# Shaping a minibinder for a Streptobacillus phage-domain protein

The target is a conserved phage C-terminal domain-containing protein from Streptobacillus moniliformis.

Target sequence: MDNKEIIQKIIDYLNEKTNKIFRAKTKATIGFINARLKDKYTLEDFYLVIDTKVEDWKNDRVMNKYLRPSTLFNPTNFENYLNEGLEKRKIEKEVEEIRKEFKKEGWEEW

Starting binder: SERAREKRRQIRQKVLDLAESVLANLRVSIAKHAGTPAGERLSAVYDRLASAARAAAQSEDLPVRVQYERSSRVLDLKLEAQSLITASN

This is the structural model for those sequences.
Amino acid sequence: MDNKEIIQKIIDYLNEKTNKIFRAKTKATIGFINARLKDKYTLEDFYLVIDTKVEDWKNDRVMNKYLRPSTLFNPTNFENYLNEGLEKRKIEKEVEEIRKEFKKEGWEEW
Amino acid sequence: SERAREKRRQIRQKVLDLAESVLANLRVSIAKHAGTPAGERLSAVYDRLASAARAAAQSEDLPVRVQYERSSRVLDLKLEAQSLITASN
């Protein structure tokens, strides 16, 4: 998949999750995304960053405006938000596994 | 059975260990946001999580349904706390 296709997928995903209309051909947006791709981040990393901050800010009257490429994809924020998303998914997985154990052990006596 | 009771104890301990990790992270985030509405929300979920963890820790001799409900509440509050921490960043 070439970079133009990756950039389009990223922006389509952002627009879908935020109900906004960012353009994949905007020079600044292309620059942010290409720089992260050059740093070896993947399409899935972008999806996780978008998901993470949409969960945090979509319904926040003040912070919603920062759901945009220049905030999400600059180098410092992208790395921080990716780490937040990875930690959040790890915690969610841990909770899910414990709930499976509850079902297996608790409900057998229930 | 005694085996089932021991397994429930082990699961409850895993729940409490995970809660302690998030409580530690909450203390750091509360200090960072001291004196702000975000800090107040973080402090409120800290108190709720700590209280739920204490209640779960004391549930071994209660009906199994109650043991499950208390541990499940700890897990719910842990997820809520994590979301509040990241939303503050």
């Amino acid at each position: 998949m070439d970079n133009k296709e990756i950039i389009q997928k990223i922006i389509d995903y952002l627009n879908e999750k935020t109900n906004k209309i960012f353009r994949a051909k905007t020079k600044a947006t292309i620059g942010f995304i290409n720089a992260r791709l050059k740093d070896k981040y993947t399409l899935e990393d972008f999806y996780l960053v978008i998901d993470t901050k949409v969960e945090d800010w979509k319904n926040d009257r003040v912070m919603n405006k920062y759901l945009r490429p220049s905030t999400l994809f600059n180098p410092t924020n992208f790395e921080n938000y990716l780490n937040e998303g990875l930690e959040k998914r790890k915690i969610e997985k841990e909770v899910e596994e414990i709930r499976k154990e509850f079902k297996k052990e608790g409900w057998e006596e229930w | 059975s005694e085996r089932a009771r021991e397994k429930r104890r082990q699961i409850r301990q895993k729940v409490l260990d995970l809660a302690e990790s998030v409580l530690a992270n909450l203390r750091v985030s509360i200090a960072k946001h001291a004196g702000t509405p975000a800090g107040e929300r973080l402090s409120a979920v800290y108190d709720r999580l700590a209280s739920a963890a204490r209640a779960a820790a004391q549930s071994e001799d209660l009906p199994v349904r109650v043991q499950y409900e208390r541990s499940s509440r700890v897990l719910d509050l842990k997820l809520e706390a994590q979301s509040l921490i990241t939303a503050s960043n």

Every structure and binding verdict here comes from computation, not measurement.

## The paired helices

Round 1. On binder helix 1, I11 rests against target E101 and F102. How does I11→T compare with the starting design, our baseline?

Prediction: It probably outperforms it, and becomes the baseline. T11 keeps F102, reaches target W107 and hydrogen-bonds to target E101 and E105. Threonine likely suits this border between aromatic and acidic residues because it offers both a methyl and a hydroxyl.

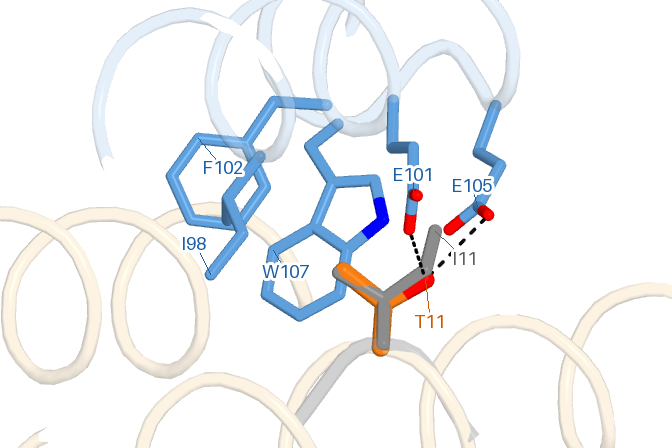
I11→T beside target E101, F102, E105 and W107, with the old side chain gray, the new one orange and target residues blue. Only one of the repeated predictions is pictured each time, with dashes for its possible hydrogen bonds; only those that persist from model to model count as bonds in the text.

Round 2. Binder V22 on helix 1 has no lasting target contact. On helix 3, D76 pairs with target R99, L79 touches E92 and V95, and Q82 touches I91. Does V22→Y/D76→M/L79→H/Q82→N improve or worsen predicted binding?

Prediction: It worsens it greatly, leaving no reliable bound arrangement. Removing a salt bridge and making a hydrophobic contact more polar are plausible costs, but the changes cannot be judged separately.

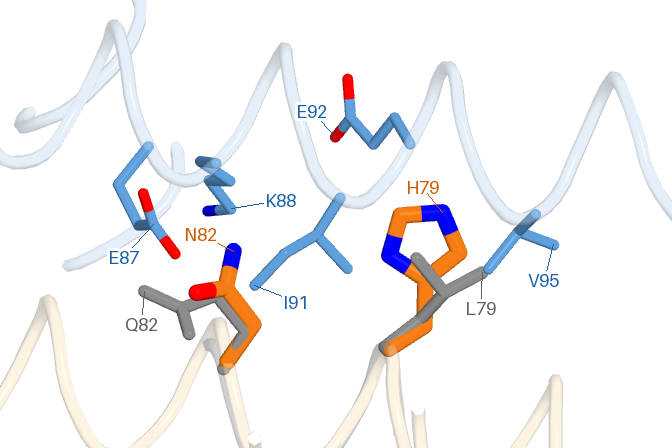
L79→H and Q82→N overlaid on the baseline pose, near target K88, I91, E92 and V95.

Round 3. Binder L75, midway along helix 3, nestles among target V95, I98 and F102. Is L75→F better, worse or equivalent?

Prediction: A far worse binder, which the model cannot place with confidence. Phenylalanine is still hydrophobic, so the site probably demands leucine's size and shape as well.

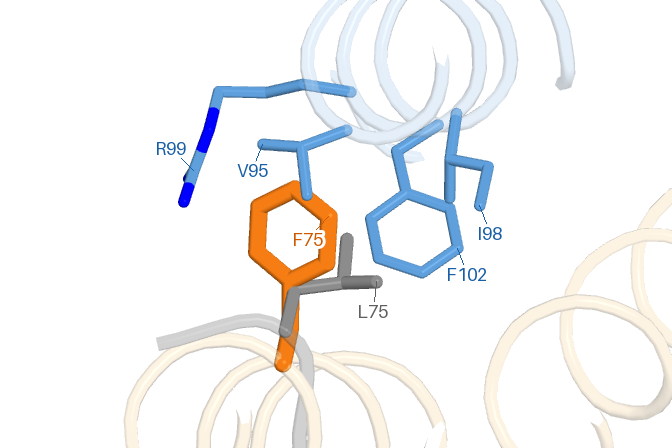
L75→F among target V95, I98, R99 and F102.

Round 4. Binder V64 touches target W107. How does V64→I measure up to the baseline?

Prediction: It probably matches it, and valine stays. I64 touches both W107 and target W110, but the extra hydrophobic contact brings no evident gain.

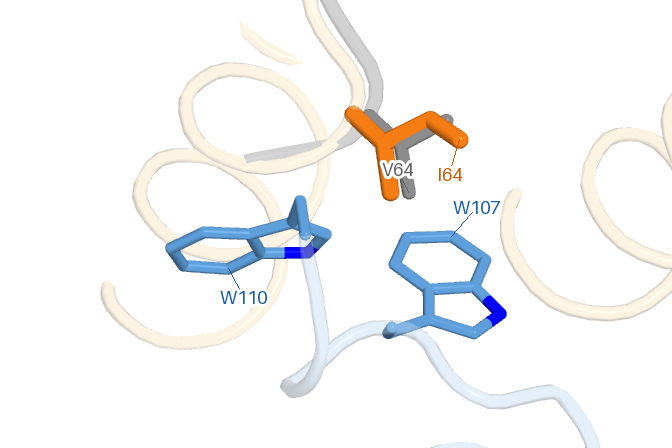
V64→I beside target W107 and W110.

## The binder's two ends

Round 5. At the end of helix 3, binder A87 lies against target D56 and makes a backbone hydrogen bond to W57. Does A87→N help or hurt?

Prediction: It hurts. N87 hydrogen-bonds to the D56 backbone, but the original contacts disappear. A small side chain probably lets the binder's backbone approach more closely.

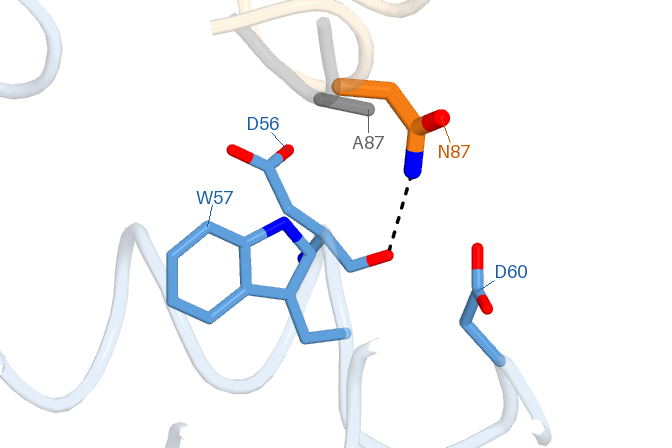
A87→N near target D56, W57 and D60.

Round 6. The binder's terminal loop residue, N89, touches and hydrogen-bonds to target E84. Does N89→K make a better, worse or equivalent binder?

Prediction: A worse one. Despite its complementary charge, K89 finds no stable partner. Binder T86 also loses its hydrogen bonds to target K53 and D56, and A87 loses its side-on contact with D56. Asparagine may help hold this whole end in place.

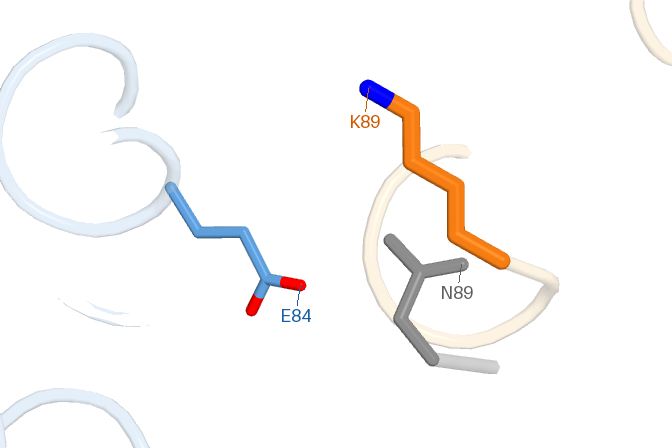
N89→K beside target E84.

Round 7. Binder R8, early in helix 1, leans on target W107. How does R8→W affect the design?

Prediction: It probably underperforms the baseline. W8 touches target F102 and W107, and binder S72 gains a hydrogen bond to target R99. However, binder T11 loses W107, Y68 loses target E108, and L75 loses F102. The bulky ring seems to displace useful neighboring contacts.

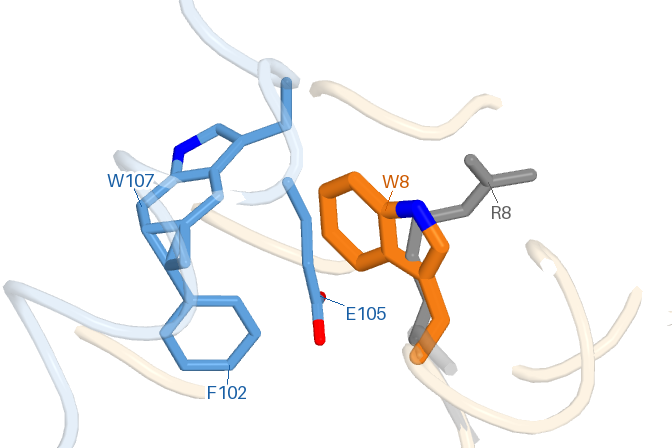
R8→W near target F102, E105 and W107.

Round 8. Binder N89 still has its hydrogen bond to target E84. Does N89→R improve or worsen predicted binding?

Prediction: It worsens it. R89 touches E84 and forms a salt bridge with target E87, but binder T86 and A87 lose hydrogen bonds to target K53, D56 and W57. The new charge pair apparently cannot repay that loss.

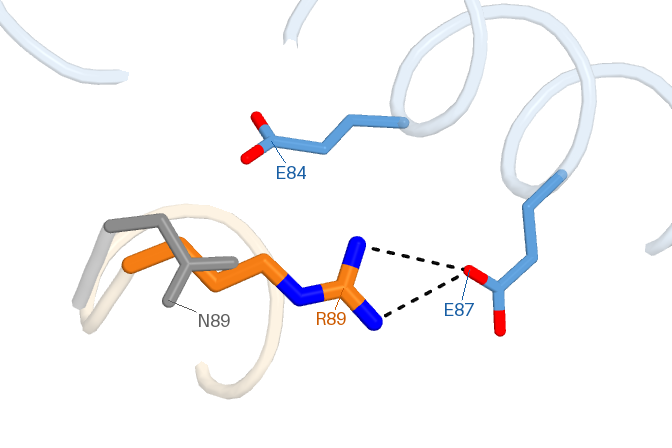
N89→R beside target E84 and E87.

Round 9. Binder R8 touches target W107, L18 touches E94 and I98, and Q82 touches I91. Binder T86 hydrogen-bonds to K53 and D56. Is R8→Y/L18→R/Q82→K/T86→Y better, worse or equivalent?

Prediction: Far worse, with no dependable pose. Placing charges beside the target's isoleucines or a large ring at binder position 86 could each be disruptive, though no single cause is isolated.

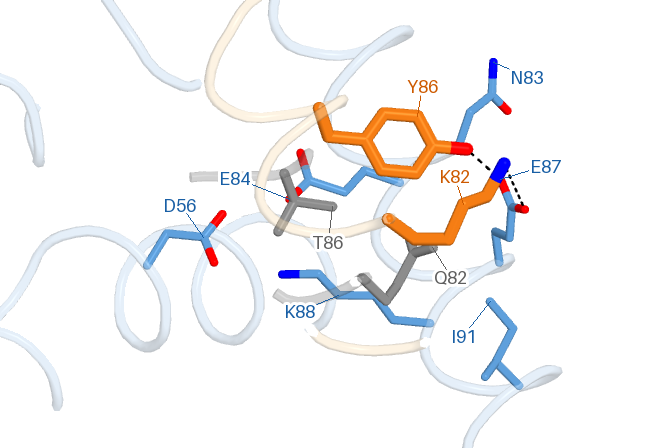
T86→Y and Q82→K near target D56, E84, K88 and I91.

## Helix 3 and its flanks

Round 10. Binder L75 sits against target V95, I98 and F102. How does L75→R compare with the baseline?

Prediction: It probably falls far short, and no convincing complex emerges. Arginine brings a long, charged side chain to a hydrophobic patch beside target R99, a likely mismatch in both shape and chemistry.

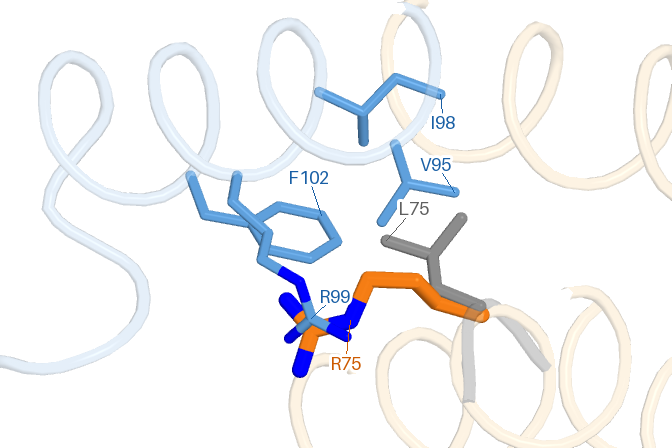
L75→R overlaid on the baseline pose, near target V95, I98, R99 and F102.

Round 11. At that same hydrophobic patch, does L75→Y improve or worsen predicted binding?

Prediction: It worsens it sharply, leaving the binder's position uncertain. Like phenylalanine and arginine, tyrosine is larger than leucine, which suggests a site with little spare room.

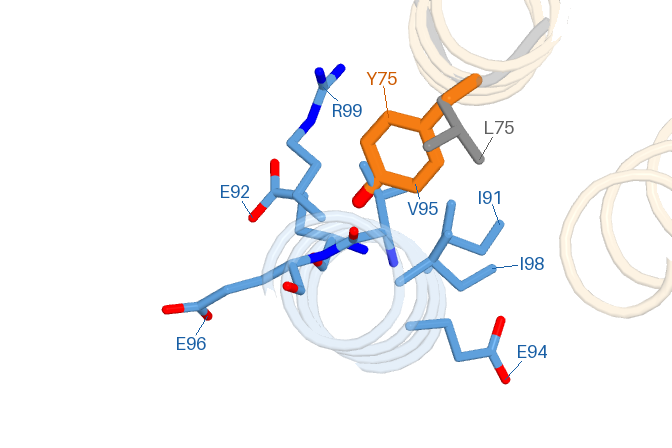
L75→Y overlaid on the baseline pose, near target V95, I98 and R99.

Round 12. Binder K14 forms a salt bridge with target E101, R65 touches W110, L75 covers the hydrophobic patch, and A87 meets D56 and W57. Is K14→H/R65→V/L75→K/A87→K better, worse or equivalent?

Prediction: Much worse, without a trustworthy pose. Losing L75 is a reasonable suspect given the single changes there, but the other three may contribute.

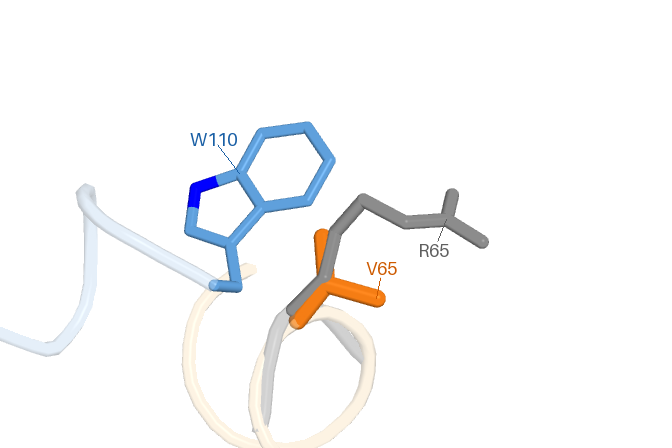
R65→V overlaid on the baseline pose, beside target W110.

Round 13. In the loop after helix 3, binder N89 hydrogen-bonds to target E84. How does N89→D affect the design?

Prediction: It probably underperforms the baseline. D89 puts a negative charge near E84, and binder A87 loses its backbone bond to target W57. With lysine and arginine also faring worse, the neutral amide seems the better fit than either charge.

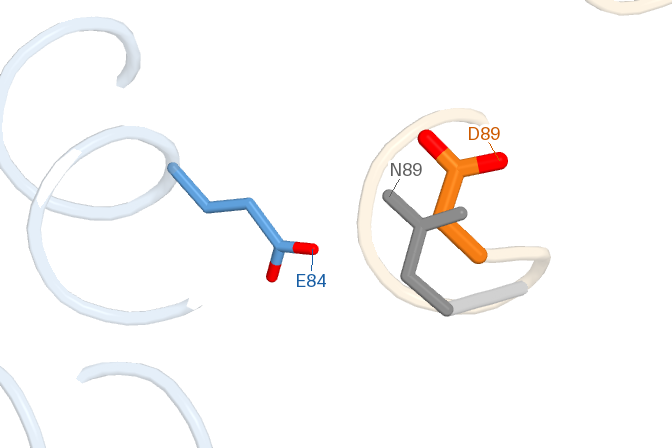
N89→D beside target E84.

Round 14. Binder K14 pairs with target E101, R65 touches W110, and L75 and L79 flank V95. Does K14→R/R65→H/L75→K/L79→I help or hurt?

Prediction: It hurts badly, and the model settles on no credible pose. Some of these swaps are conservative, but lysine again brings charge to the hydrophobic patch, a possible cause that is not tested alone.

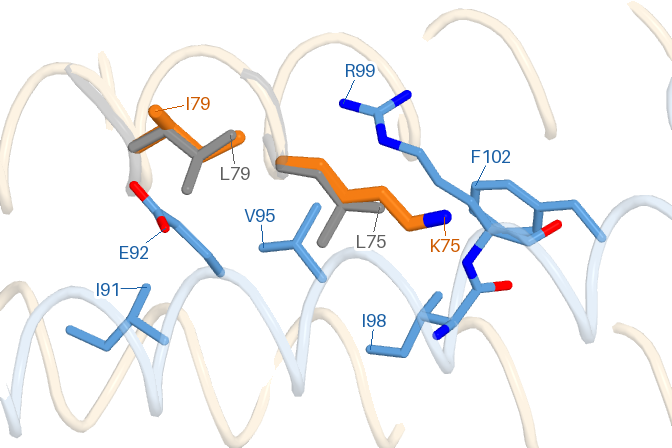
L75→K and L79→I overlaid on the baseline pose, near target E92, V95, I98 and F102.

## Around target E87 and I91, and along the helices

Round 15. Binder S21 on helix 1 has no persistent target contact. Is S21→R better, worse or equivalent?

Prediction: A better binder, and the new baseline. R21 forms a salt bridge with target E87 and touches I91, despite the like charge of target K90 nearby. Binder V22 gains I91, N25 hydrogen-bonds to E87, and K14 gains target I98 as L18 loses it. Arginine's reach probably extends the interface.

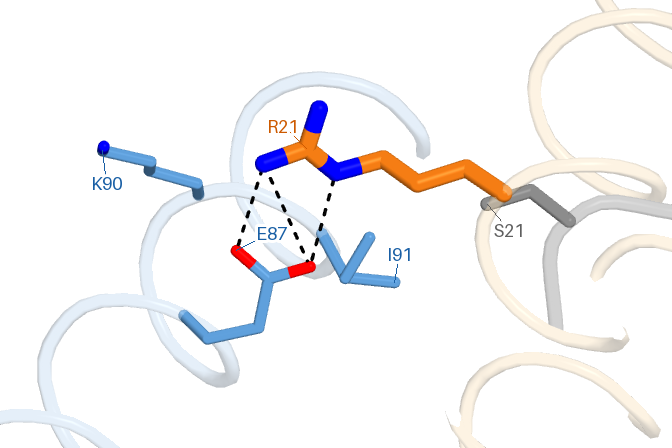
S21→R near target E87, K90 and I91.

Round 16. Binder N25 now hydrogen-bonds to target E87. How does N25→L compare with the baseline?

Prediction: It probably underperforms it. L25 touches E87 but cannot hydrogen-bond through its side chain. Binder R21 loses target I91 and T86 loses T52, and a new salt bridge from binder K7 to target E101 apparently fails to compensate.

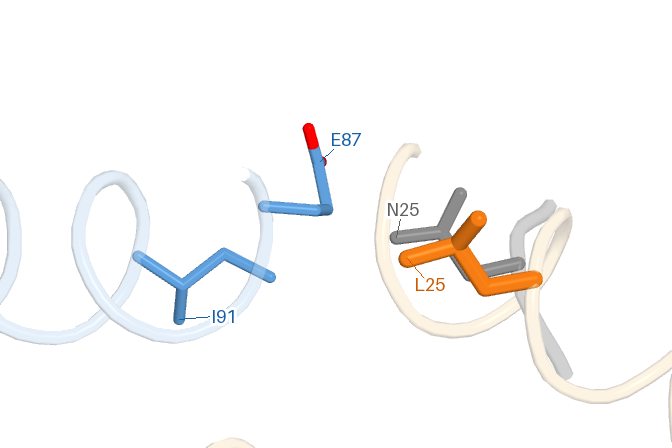
N25→L near target E87 and I91.

Round 17. Binder T11 contacts target F102, E105 and W107, R65 contacts W110, L75 covers the hydrophobic patch, and T86 bonds to K53 and D56. Does T11→H/R65→D/L75→I/T86→Y improve or worsen predicted binding?

Prediction: It worsens it severely, with no reliable placement. Several established contacts are altered together, so this does not show whether isoleucine alone could replace L75.

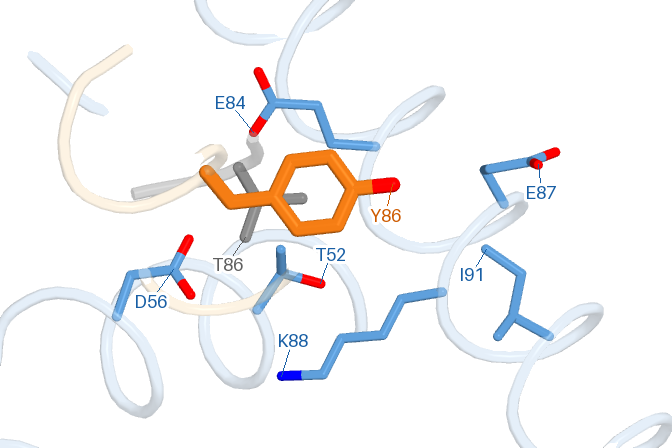
T86→Y near target T52, D56, E84 and K88.

Round 18. Binder K7 touches target E105, N25 hydrogen-bonds to E87, K78 has no lasting contact, and Q82 touches K88 and I91. Is K7→Q/N25→L/K78→I/Q82→I better, worse or equivalent?

Prediction: Better, and all four changes enter the baseline. Q7 hydrogen-bonds to E105, L25 touches E87, I78 grazes target I91 and V95, and I82 keeps K88 and I91. Binder L18 gains I91 as R21 loses it. A more hydrophobic surface around I91 may help, as may the new hydrogen bond. Since N25→L alone fares worse, the other changes apparently offset its cost or alter its setting.

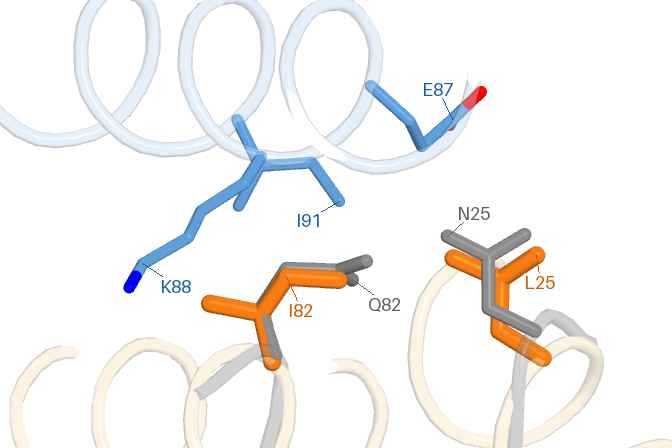
Q82→I and N25→L near target E87, K88 and I91.

Round 19. Binder L25 touches target E87, while Y68 touches F102 and W107 and hydrogen-bonds to E105. Binder S72 only brushes R99 and F102, and S83 brushes D56 and K88. How does L25→G/Y68→F/S72→G/S83→F affect the design?

Prediction: It probably matches the baseline, which stays. F68 keeps the aromatic contacts without the hydrogen bond, F83 rests on D56, G72 skims target W110, and G25 has no regular partner. Gains and losses may cancel.

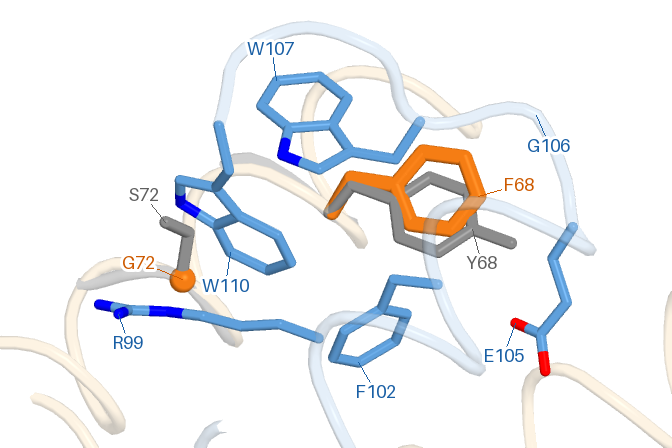
Y68→F and S72→G near target R99, F102, E105, W107 and W110.

## The whole interface

The best design carries K7→Q/I11→T/S21→R/N25→L/K78→I/Q82→I. It is predicted to bind far better than the start, with a confidently modelled interface.

Final binder: SERAREQRRQTRQKVLDLAERVLALLRVSIAKHAGTPAGERLSAVYDRLASAARAAAQSEDLPVRVQYERSSRVLDLILEAISLITASN

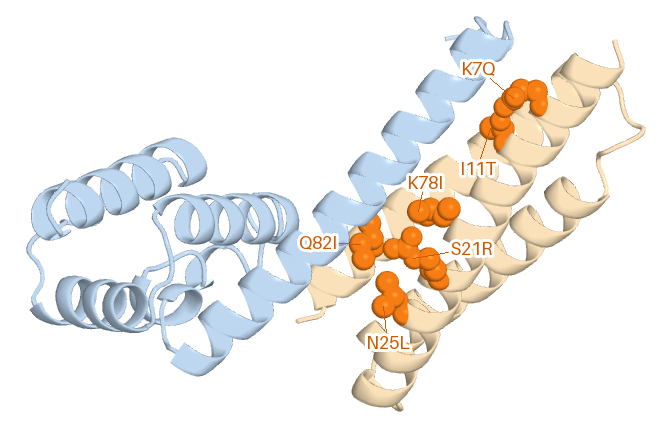
The final complex, with the target pale blue, the binder pale orange and side chains that differ from the start as orange spheres.

The predictions favor a closely fitted hydrophobic face along target I91, V95, I98 and F102. Leucine at binder position 75 is central, supported by V15, L18, V22, L79 and I82, with the ring of Y68 against target F102 and W107. Avoid aromatic or positively charged replacements for L75, and a bulky tryptophan at binder position 8.

Along the edges, they favor polar partners for the target's charges. Binder T11, joined by Q7 and Y68, hydrogen-bonds to target E105, and binder D76 pairs with target R99. Arginine suits binder position 21, pairing first with target E87 and, in the final model, with E94.

At the tail, they favor keeping binder T86, a small A87 and a neutral N89, which together hydrogen-bond to target K53, D56, W57, Y81 and E84. Avoid either charge at position 89, and be wary of any new contact that costs its neighbors theirs.